Designing an antibody against a KTSC domain

The site on this target, a KTSC domain-containing protein from a candidate division KSB1 bacterium, posed a mixed chemical problem. Its helices set greasy and aromatic side chains beside charged ones, while its loops included glycine and alanine, which offer little to grip beyond backbone. An antibody Fv had to meet both surfaces, and the neighbouring strands, at once. Nothing was assayed: every structure and every effect on binding came from a model's predictions.

The target sequence was: MASAILETKIERQPLKSHKLVSAGYDSDTWTFEVELKNGKVFQYYGVPEYIYKLFEEEDAKARFFDEYIKDAGYSFSQVD

The starting antibody was: VH: QVQLQQPGTELVNPGASLKMSCKTSGYTFTRHHMHWVKQTPGQGLEWIGAINPYDGSTSYSQKFKGKATLTTDTSSSTAYMQLSSLTSEDSAVYYCARAEYNSLAYWGQGTSVTVSS VL: QIVLTQSPSSLAVSVGEKVTLSCKSSQSPPHPLILLLLLAWYQQKSGRSPKLLLHWGYTRASGVPDRFTGSGSGTDFTLTISSVKAEDLAVYYCQQIHKMRITFGGGTKLEIK

Predicted structure:
């Protein structure tokens, strides 16, 4: 999926996680981006910044992502 | 504009199965979860389950496991719910509703199901 | 399993009065505000589909008048109607989502005297 031209570039930071490789957030567009161990990259839209801040503080990042981002009803797309 | 179109009424016999549709338009079908909700007349809202059309993953209320089956057809942008082994307790209005921002922003008009003898 | 308890179950008020509706979650939050951001409120008028009023606990959906406000923290949430109008006759539901699962409260029926 070649969507980089139409989407906000989001700088990702490496993560320590069994499932997640890196994640980033753009506060201007409320967009959360995550790279998974399988190489896929997803964007989630309309994620409140407070949720991202909690994700940054969370030790169990894969569980937090699943519960409060991936499965929380936000619209999303695969961007890589 | 986002639209969720459901058939208005279904009359079915006890013991039969019913597969009802929720045809969508006005958005990218695979980018949003779809939920199904039961409401018996004069009563509250009862969540049945949800499906992620991107990968087909589902979640069901414990009450509806074995009763409801959720599927999608991405080529027609349509979500389906099948109810099995129908009884009079299944007579209700069934809504499809599309997830948005941790909520259900768009609702179908509902399918009124009557299970008769 | 998450339970949302709404109170009161019904109430009757006059046009122009302030109304506060309660929703309480059985889930223990990992942080004070996270459950609020997972909360939504719906209005359902007789014979119609539910209508989203608020999402993220306090953000009004498009076209919802500013007399509807939401608040809360921890497990306790409120919907306030600052000056009730006759058209506000409805049942109001709170809703929480977790792991694709949705829980609805039992509803509060608002009647206009």

Binder residues are marked HC for heavy chain or LC for light chain, and unmarked residues belong to the target. Numbering is sequential along each chain and follows no antibody scheme.

The first variant changed HC glutamate 100, which only grazed Gly73, to aspartate. With this substitution, the predicted association seemed to improve, and the variant became the running best. The aspartate lay lightly against Gly73 and Ser75, and its neighbour HC Tyr101 gained a backbone hydrogen bond with Gly73. The shorter side chain may have let the two loops settle together.

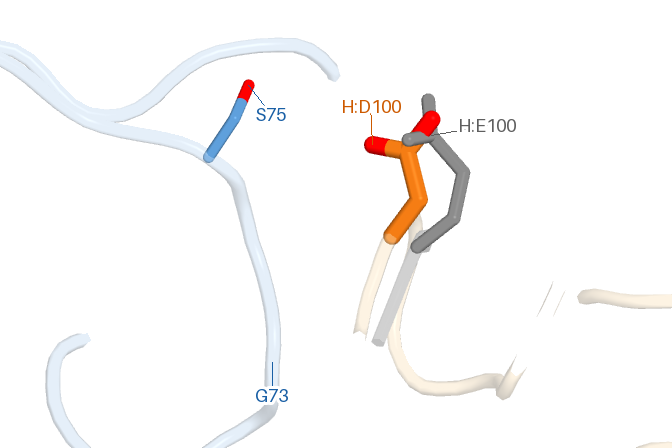
HC glutamate 100 to aspartate near Gly73 and Ser75, with the old side chain gray, the new one orange and target residues blue. Throughout, dashed lines are the polar contacts of just the one model drawn; a bond that most other predictions lack is treated as absent in the text.

Next came HC tyrosine 101 to asparagine with LC leucine 37 to lysine. The tyrosine had rested on Gly46 and bonded to Gly73, and the leucine on Pro48, Tyr50 and Ile51. The computed verdict was a neutral change, so neither was kept. Both positions lost packing, but the Gly73 bond survived and HC Asn102 gained hydrogen bonds to the backbone of Ala72 and Gly73, perhaps in compensation.

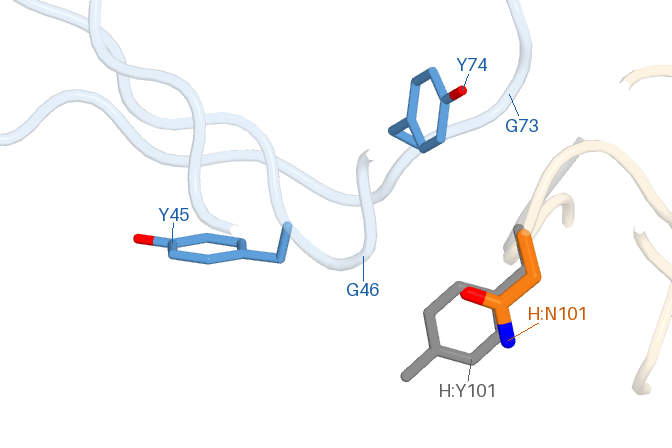
HC tyrosine 101 to asparagine near Gly46 and Gly73.

HC asparagine 102 to valine replaced a residue that only brushed Ala72, Gly73 and Tyr74. What happened to predicted binding was that it went up, giving a new running best. Valine packed against Ala72 and Tyr74 and made a backbone hydrogen bond with Ala72, suggesting that a compact nonpolar group suited this loop.

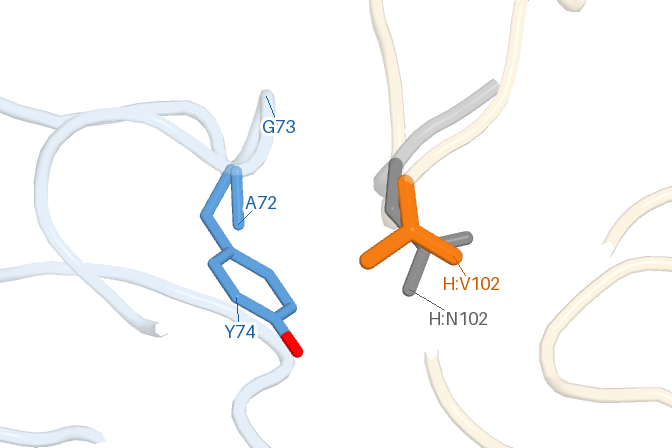
HC asparagine 102 to valine near Ala72, Gly73 and Tyr74.

LC leucine 33 to methionine altered a contact with Tyr50. It seemed to leave modelled affinity where it was, and leucine stayed. Methionine lay against the same ring, which apparently accepted either greasy partner.

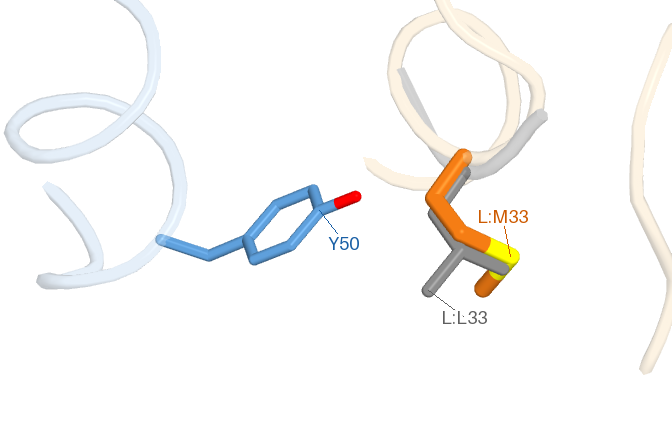
LC leucine 33 to methionine beside Tyr50.

LC isoleucine 97 to asparagine replaced a side chain resting on Ala72. With it, the predicted association deteriorated sharply, and the variant was dropped. Asparagine hydrogen-bonded to the Ala72 backbone, and some contacts appeared elsewhere, but the heavy chain lost contacts with Ala72, Phe76 and Gln78. A polar bond was probably poor payment for the lost nonpolar packing.

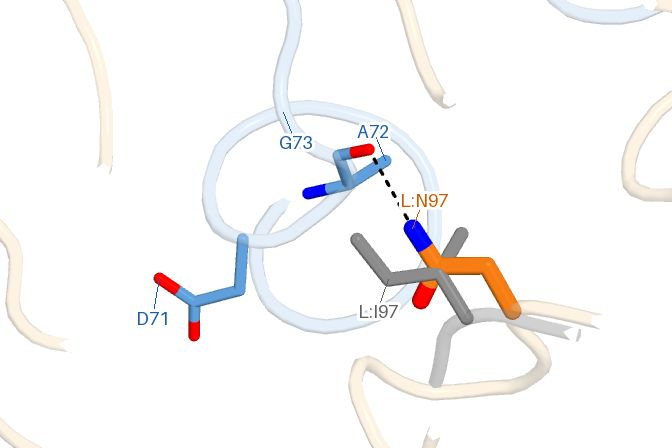
LC isoleucine 97 to asparagine near Asp71, Ala72 and Gly73.

HC valine 102 to isoleucine added one carbon against Ala72 and Tyr74. The computed result was a large setback, so valine remained. Isoleucine touched both residues but lost the backbone bond with Ala72, and HC Tyr54 lost its packing against Gln78. The extra bulk may have shifted the heavy chain.

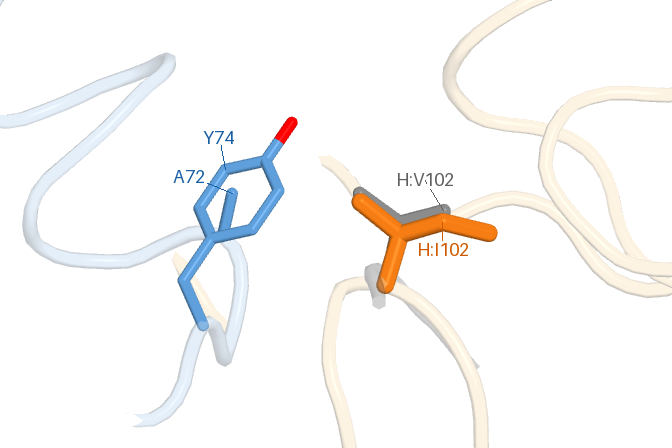
HC valine 102 to isoleucine beside Ala72 and Tyr74.

Another variant paired HC tyrosine 101 to leucine with LC lysine 99 to tyrosine. The old tyrosine had contacted Gly46 and Gly73, and the lysine had formed a salt bridge with Glu67. Predicted binding went up, and both substitutions entered the running best. Leucine preserved the old contacts, while the new tyrosine lay across Asp66 and Glu67 and hydrogen-bonded to the latter. HC Asp100 gained a bond to the Ser75 backbone as HC Val102 lost its bond to Ala72. Broader coverage of the acidic patch may have helped, but neither substitution could be credited alone.

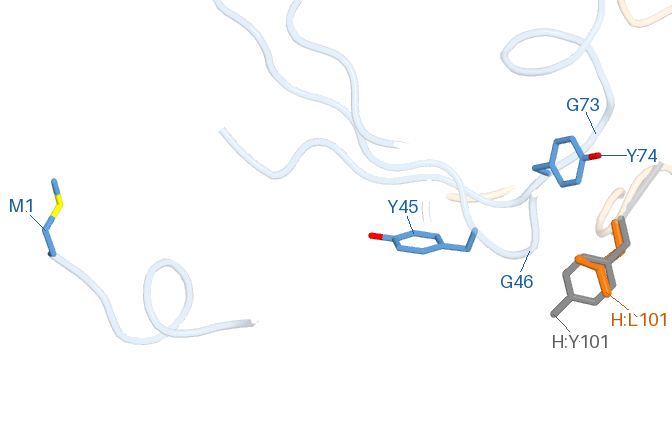
HC tyrosine 101 to leucine near Tyr45, Gly46, Gly73 and Tyr74.

LC proline 29 to asparagine changed a position with no lasting target contact. This appeared to leave predicted affinity unchanged, and it was not adopted. Asparagine hydrogen-bonded to Tyr68, perhaps merely trading away a similar bond to water.

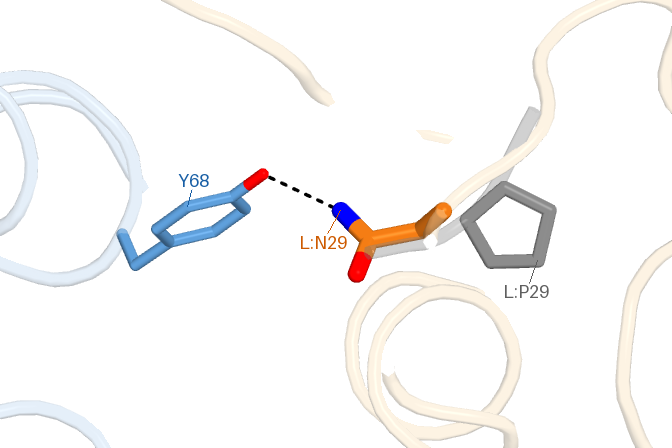
LC proline 29 to asparagine near Tyr68.

LC isoleucine 97 to valine trimmed one carbon from the side chain on Ala72. With that, the modelled association seemed to deteriorate greatly, and isoleucine stayed. Valine still packed against Ala72, so the contacts did not explain the loss, though the fit may have depended on isoleucine's exact shape.

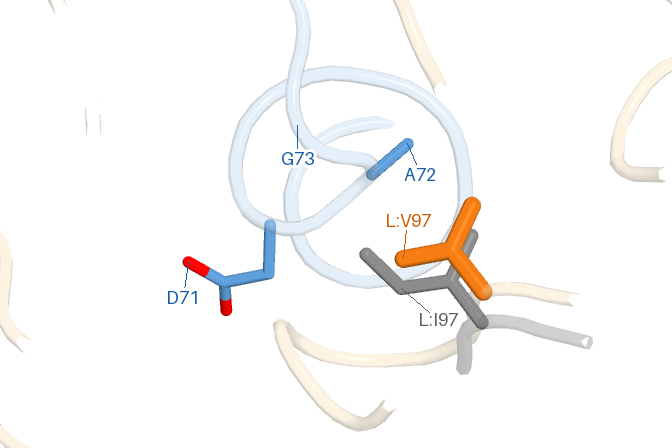
LC isoleucine 97 to valine near Asp71, Ala72 and Gly73.

HC tyrosine 54 to threonine removed a ring that touched Phe42, Phe76 and Gln78 and hydrogen-bonded to that glutamine. The prediction amounted to a neutral change, and the running best stood. Threonine hardly reached Phe76, while HC Val102 gained a backbone bond with Gly73. Either that compensated, or the ring contributed less than its contacts suggested.

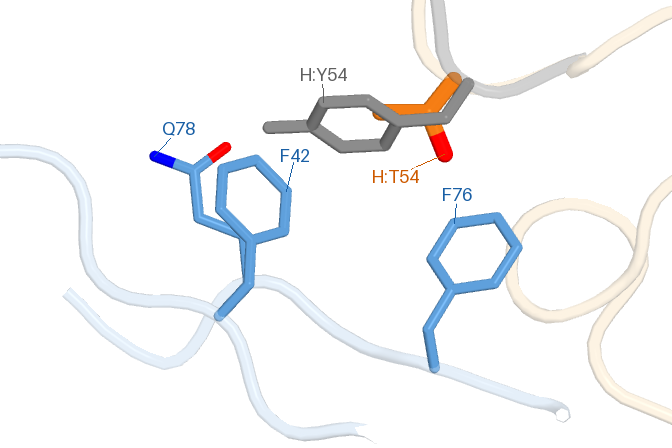
HC tyrosine 54 to threonine near Phe42, Phe76 and Gln78.

LC isoleucine 34 to valine came with LC tyrosine 99 to asparagine. The isoleucine had nestled among Ile51, Leu54, Phe64 and Tyr68, and the tyrosine had covered Asp66 and Glu67. What happened to computed binding was that it went down, and the pair was discarded. Valine retained only Tyr68, and asparagine only Glu67, without the hydrogen bond. Reduced coverage of the helices was a plausible cause, though this variant could not apportion the blame.

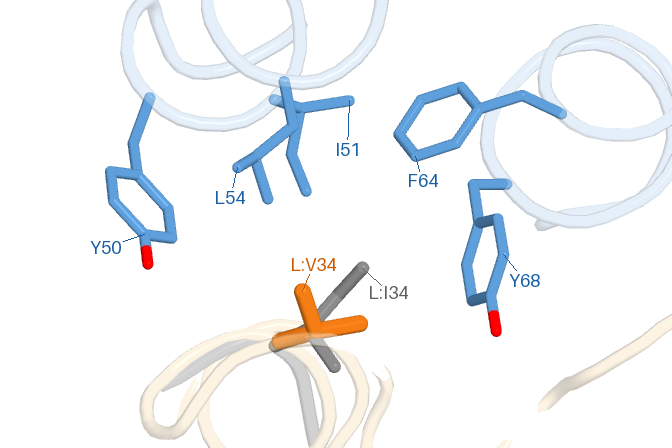
LC isoleucine 34 to valine near Ile51, Leu54, Phe64 and Tyr68.

HC arginine 31 to valine changed a residue that lay along Phe76 and Ser77 and bonded to the Phe76 backbone. It seemed to leave predicted affinity lower, so arginine was retained. Valine kept both interactions with Phe76 but lost Ser77. Its branching close to the backbone may also have fitted poorly beside this strand.

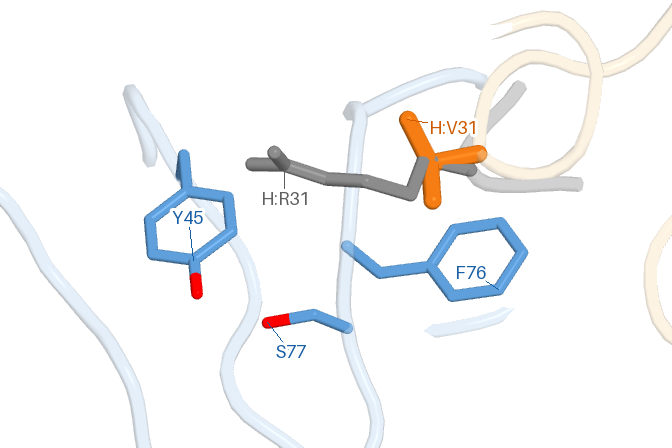
HC arginine 31 to valine near Phe76 and Ser77.

LC leucine 37 to asparagine put an amide where leucine had met Tyr50 and Ile51. With it, the predicted association deteriorated severely, and it was rejected. The model found no reliable bound arrangement, so no new contacts could be read. A short polar group may have suited this greasy patch less than the earlier lysine, with its long hydrocarbon stem, although lysine had not been tried alone.

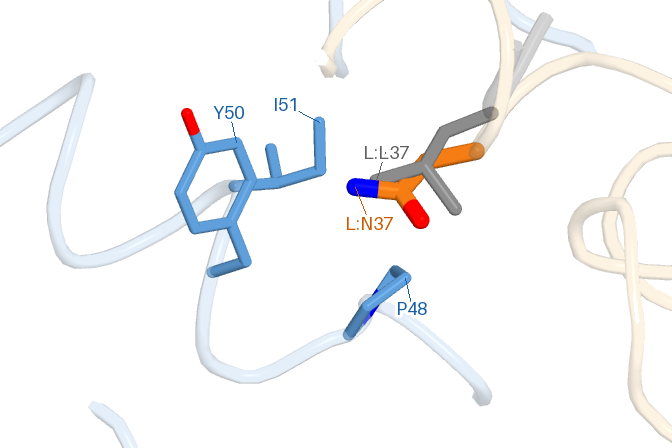
LC leucine 37 to asparagine near Pro48, Tyr50 and Ile51.

LC proline 29 to asparagine was then combined with LC isoleucine 34 to valine, the former starting clear of the target and the latter in its hydrophobic cluster. The computed summary was a neutral change, and neither was carried forward. Asparagine again bonded to Tyr68, and valine touched only that ring. This hinted that losing LC Tyr99 had driven the earlier setback, unless the new bond masked a cost of valine.

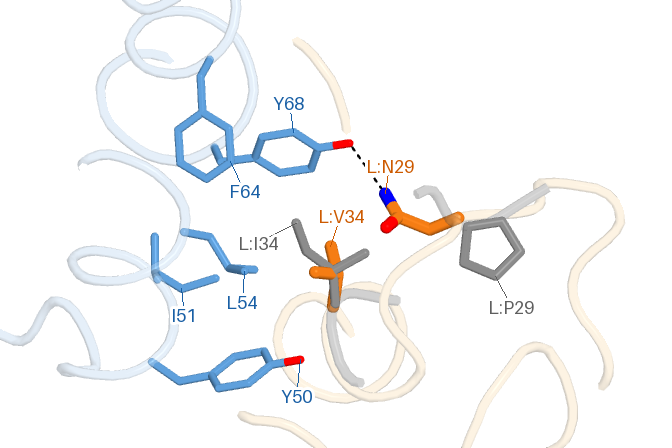
LC isoleucine 34 to valine and LC proline 29 to asparagine near Ile51, Leu54, Phe64 and Tyr68.

HC asparagine 52 to isoleucine accompanied LC histidine 98 to lysine. The asparagine had skimmed Phe76, and the histidine had touched and hydrogen-bonded to Glu67. Predicted binding stayed put, as did the running best. Isoleucine packed against Phe76 while HC His33 lost that contact, and lysine formed a salt bridge with Glu67. Both looked like exchanges of comparable interactions.

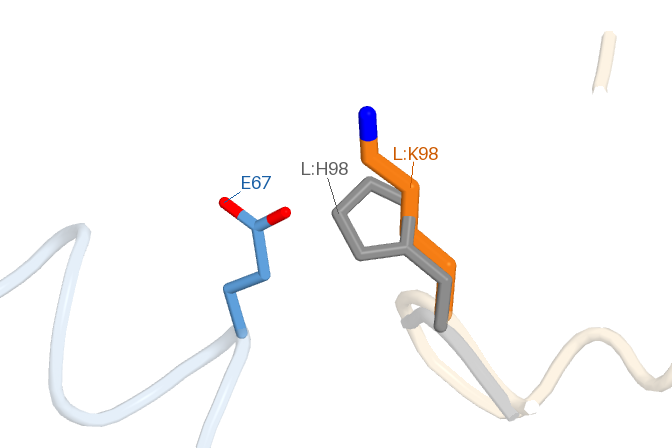
LC histidine 98 to lysine beside Glu67.

HC arginine 31 to alanine and HC tyrosine 54 to tryptophan both faced the strands, where arginine had met Phe76 and Ser77, and tyrosine Phe42, Phe76 and Gln78. The pair seemed to leave expected affinity where it was, and was set aside. Alanine kept only the backbone bond, and tryptophan kept the packing without the Gln78 hydrogen bond. The arginine side chain was perhaps dispensable, or the larger ring made up for it.

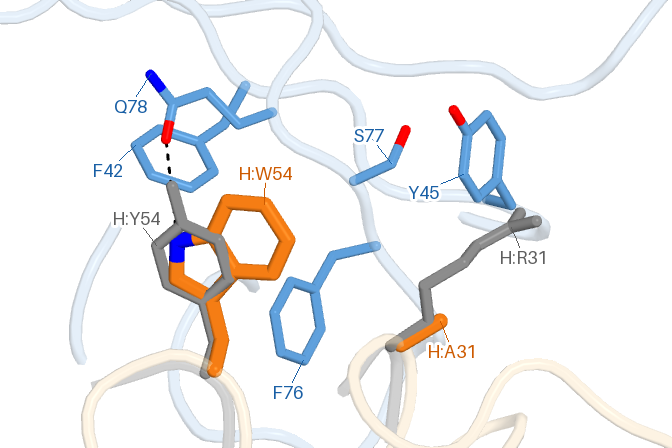
HC tyrosine 54 to tryptophan and HC arginine 31 to alanine near Phe42, Phe76, Ser77 and Gln78.

HC leucine 101 to isoleucine was joined by LC histidine 31 to proline. The leucine had contacted Gly46 and Gly73, and the histidine Leu54. With these substitutions, the modelled association seemed to weaken, and neither was kept. Isoleucine held the Gly73 bond but moved from Gly46 to Tyr74, proline made no lasting contact, and HC Asp100 lost its Ser75 bond. Uncovering Gly46 or Leu54 could have contributed.

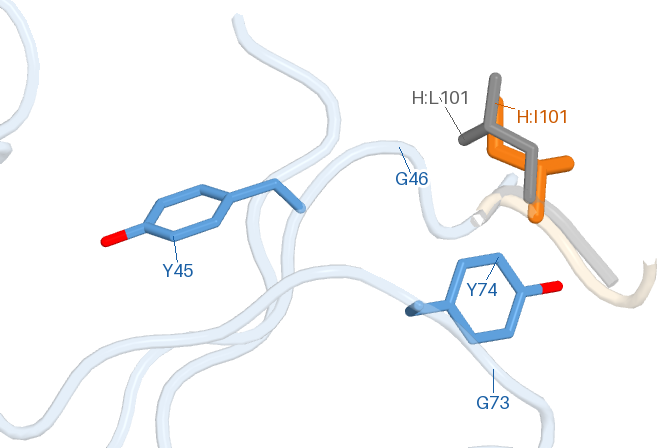
HC leucine 101 to isoleucine near Gly46, Gly73 and Tyr74.

HC arginine 31 to histidine revisited the contact with Phe76 and Ser77. The predicted result was a neutral change, and arginine stayed. Histidine reproduced the packing and the backbone bond, suggesting that a full positive charge was unnecessary.

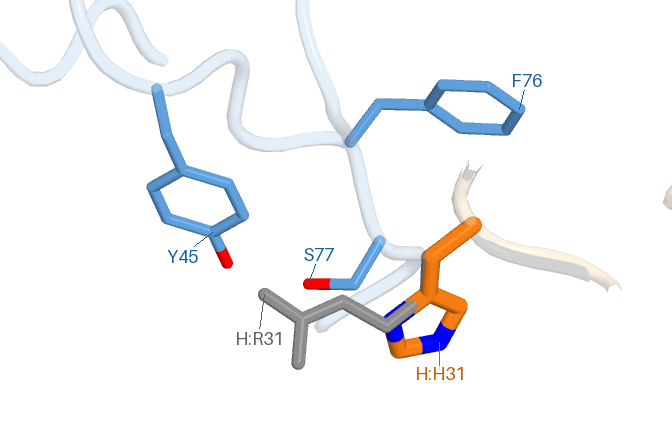
HC arginine 31 to histidine near Phe76 and Ser77.

The best design overall carried HC glutamate 100 to aspartate, HC tyrosine 101 to leucine, HC asparagine 102 to valine and LC lysine 99 to tyrosine. It was predicted to bind far better than the start, with a confidently modelled interface.

Its sequence was: VH: QVQLQQPGTELVNPGASLKMSCKTSGYTFTRHHMHWVKQTPGQGLEWIGAINPYDGSTSYSQKFKGKATLTTDTSSSTAYMQLSSLTSEDSAVYYCARADLVSLAYWGQGTSVTVSS VL: QIVLTQSPSSLAVSVGEKVTLSCKSSQSPPHPLILLLLLAWYQQKSGRSPKLLLHWGYTRASGVPDRFTGSGSGTDFTLTISSVKAEDLAVYYCQQIHYMRITFGGGTKLEIK

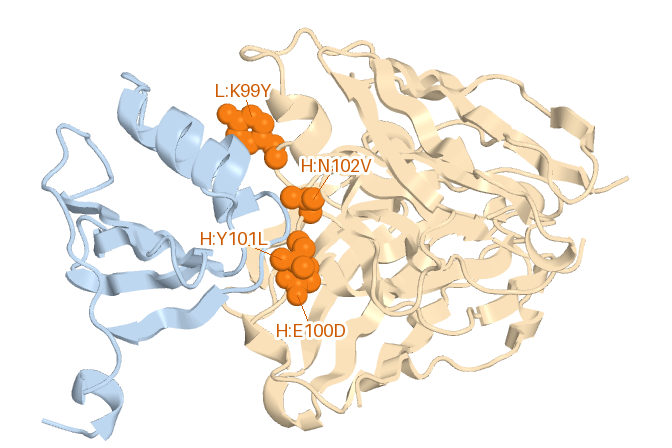
The whole final complex, with the target pale blue, the binder pale orange and the substituted side chains as orange spheres.

Above all, the predictions favored a close fit to the target loop from Ala72 to Ser75. That meant a short aspartate at HC 100, backbone hydrogen bonds from HC 100 and HC Leu101, a compact valine at HC 102 and isoleucine at LC 97. On the helices they favored hydrophobic cover, particularly leucine at LC 37, along with tyrosine at LC 99 over the acidic pair and a polar partner for Glu67 at LC 98. The strands were more forgiving, with the backbone bond from HC 31 to Phe76 persisting throughout, though valine there was disfavored. The main things to avoid were short polar residues at LC 37 or LC 97, one carbon more at HC 102 or one fewer at LC 97, and assuming that an added hydrogen bond would itself improve predicted binding.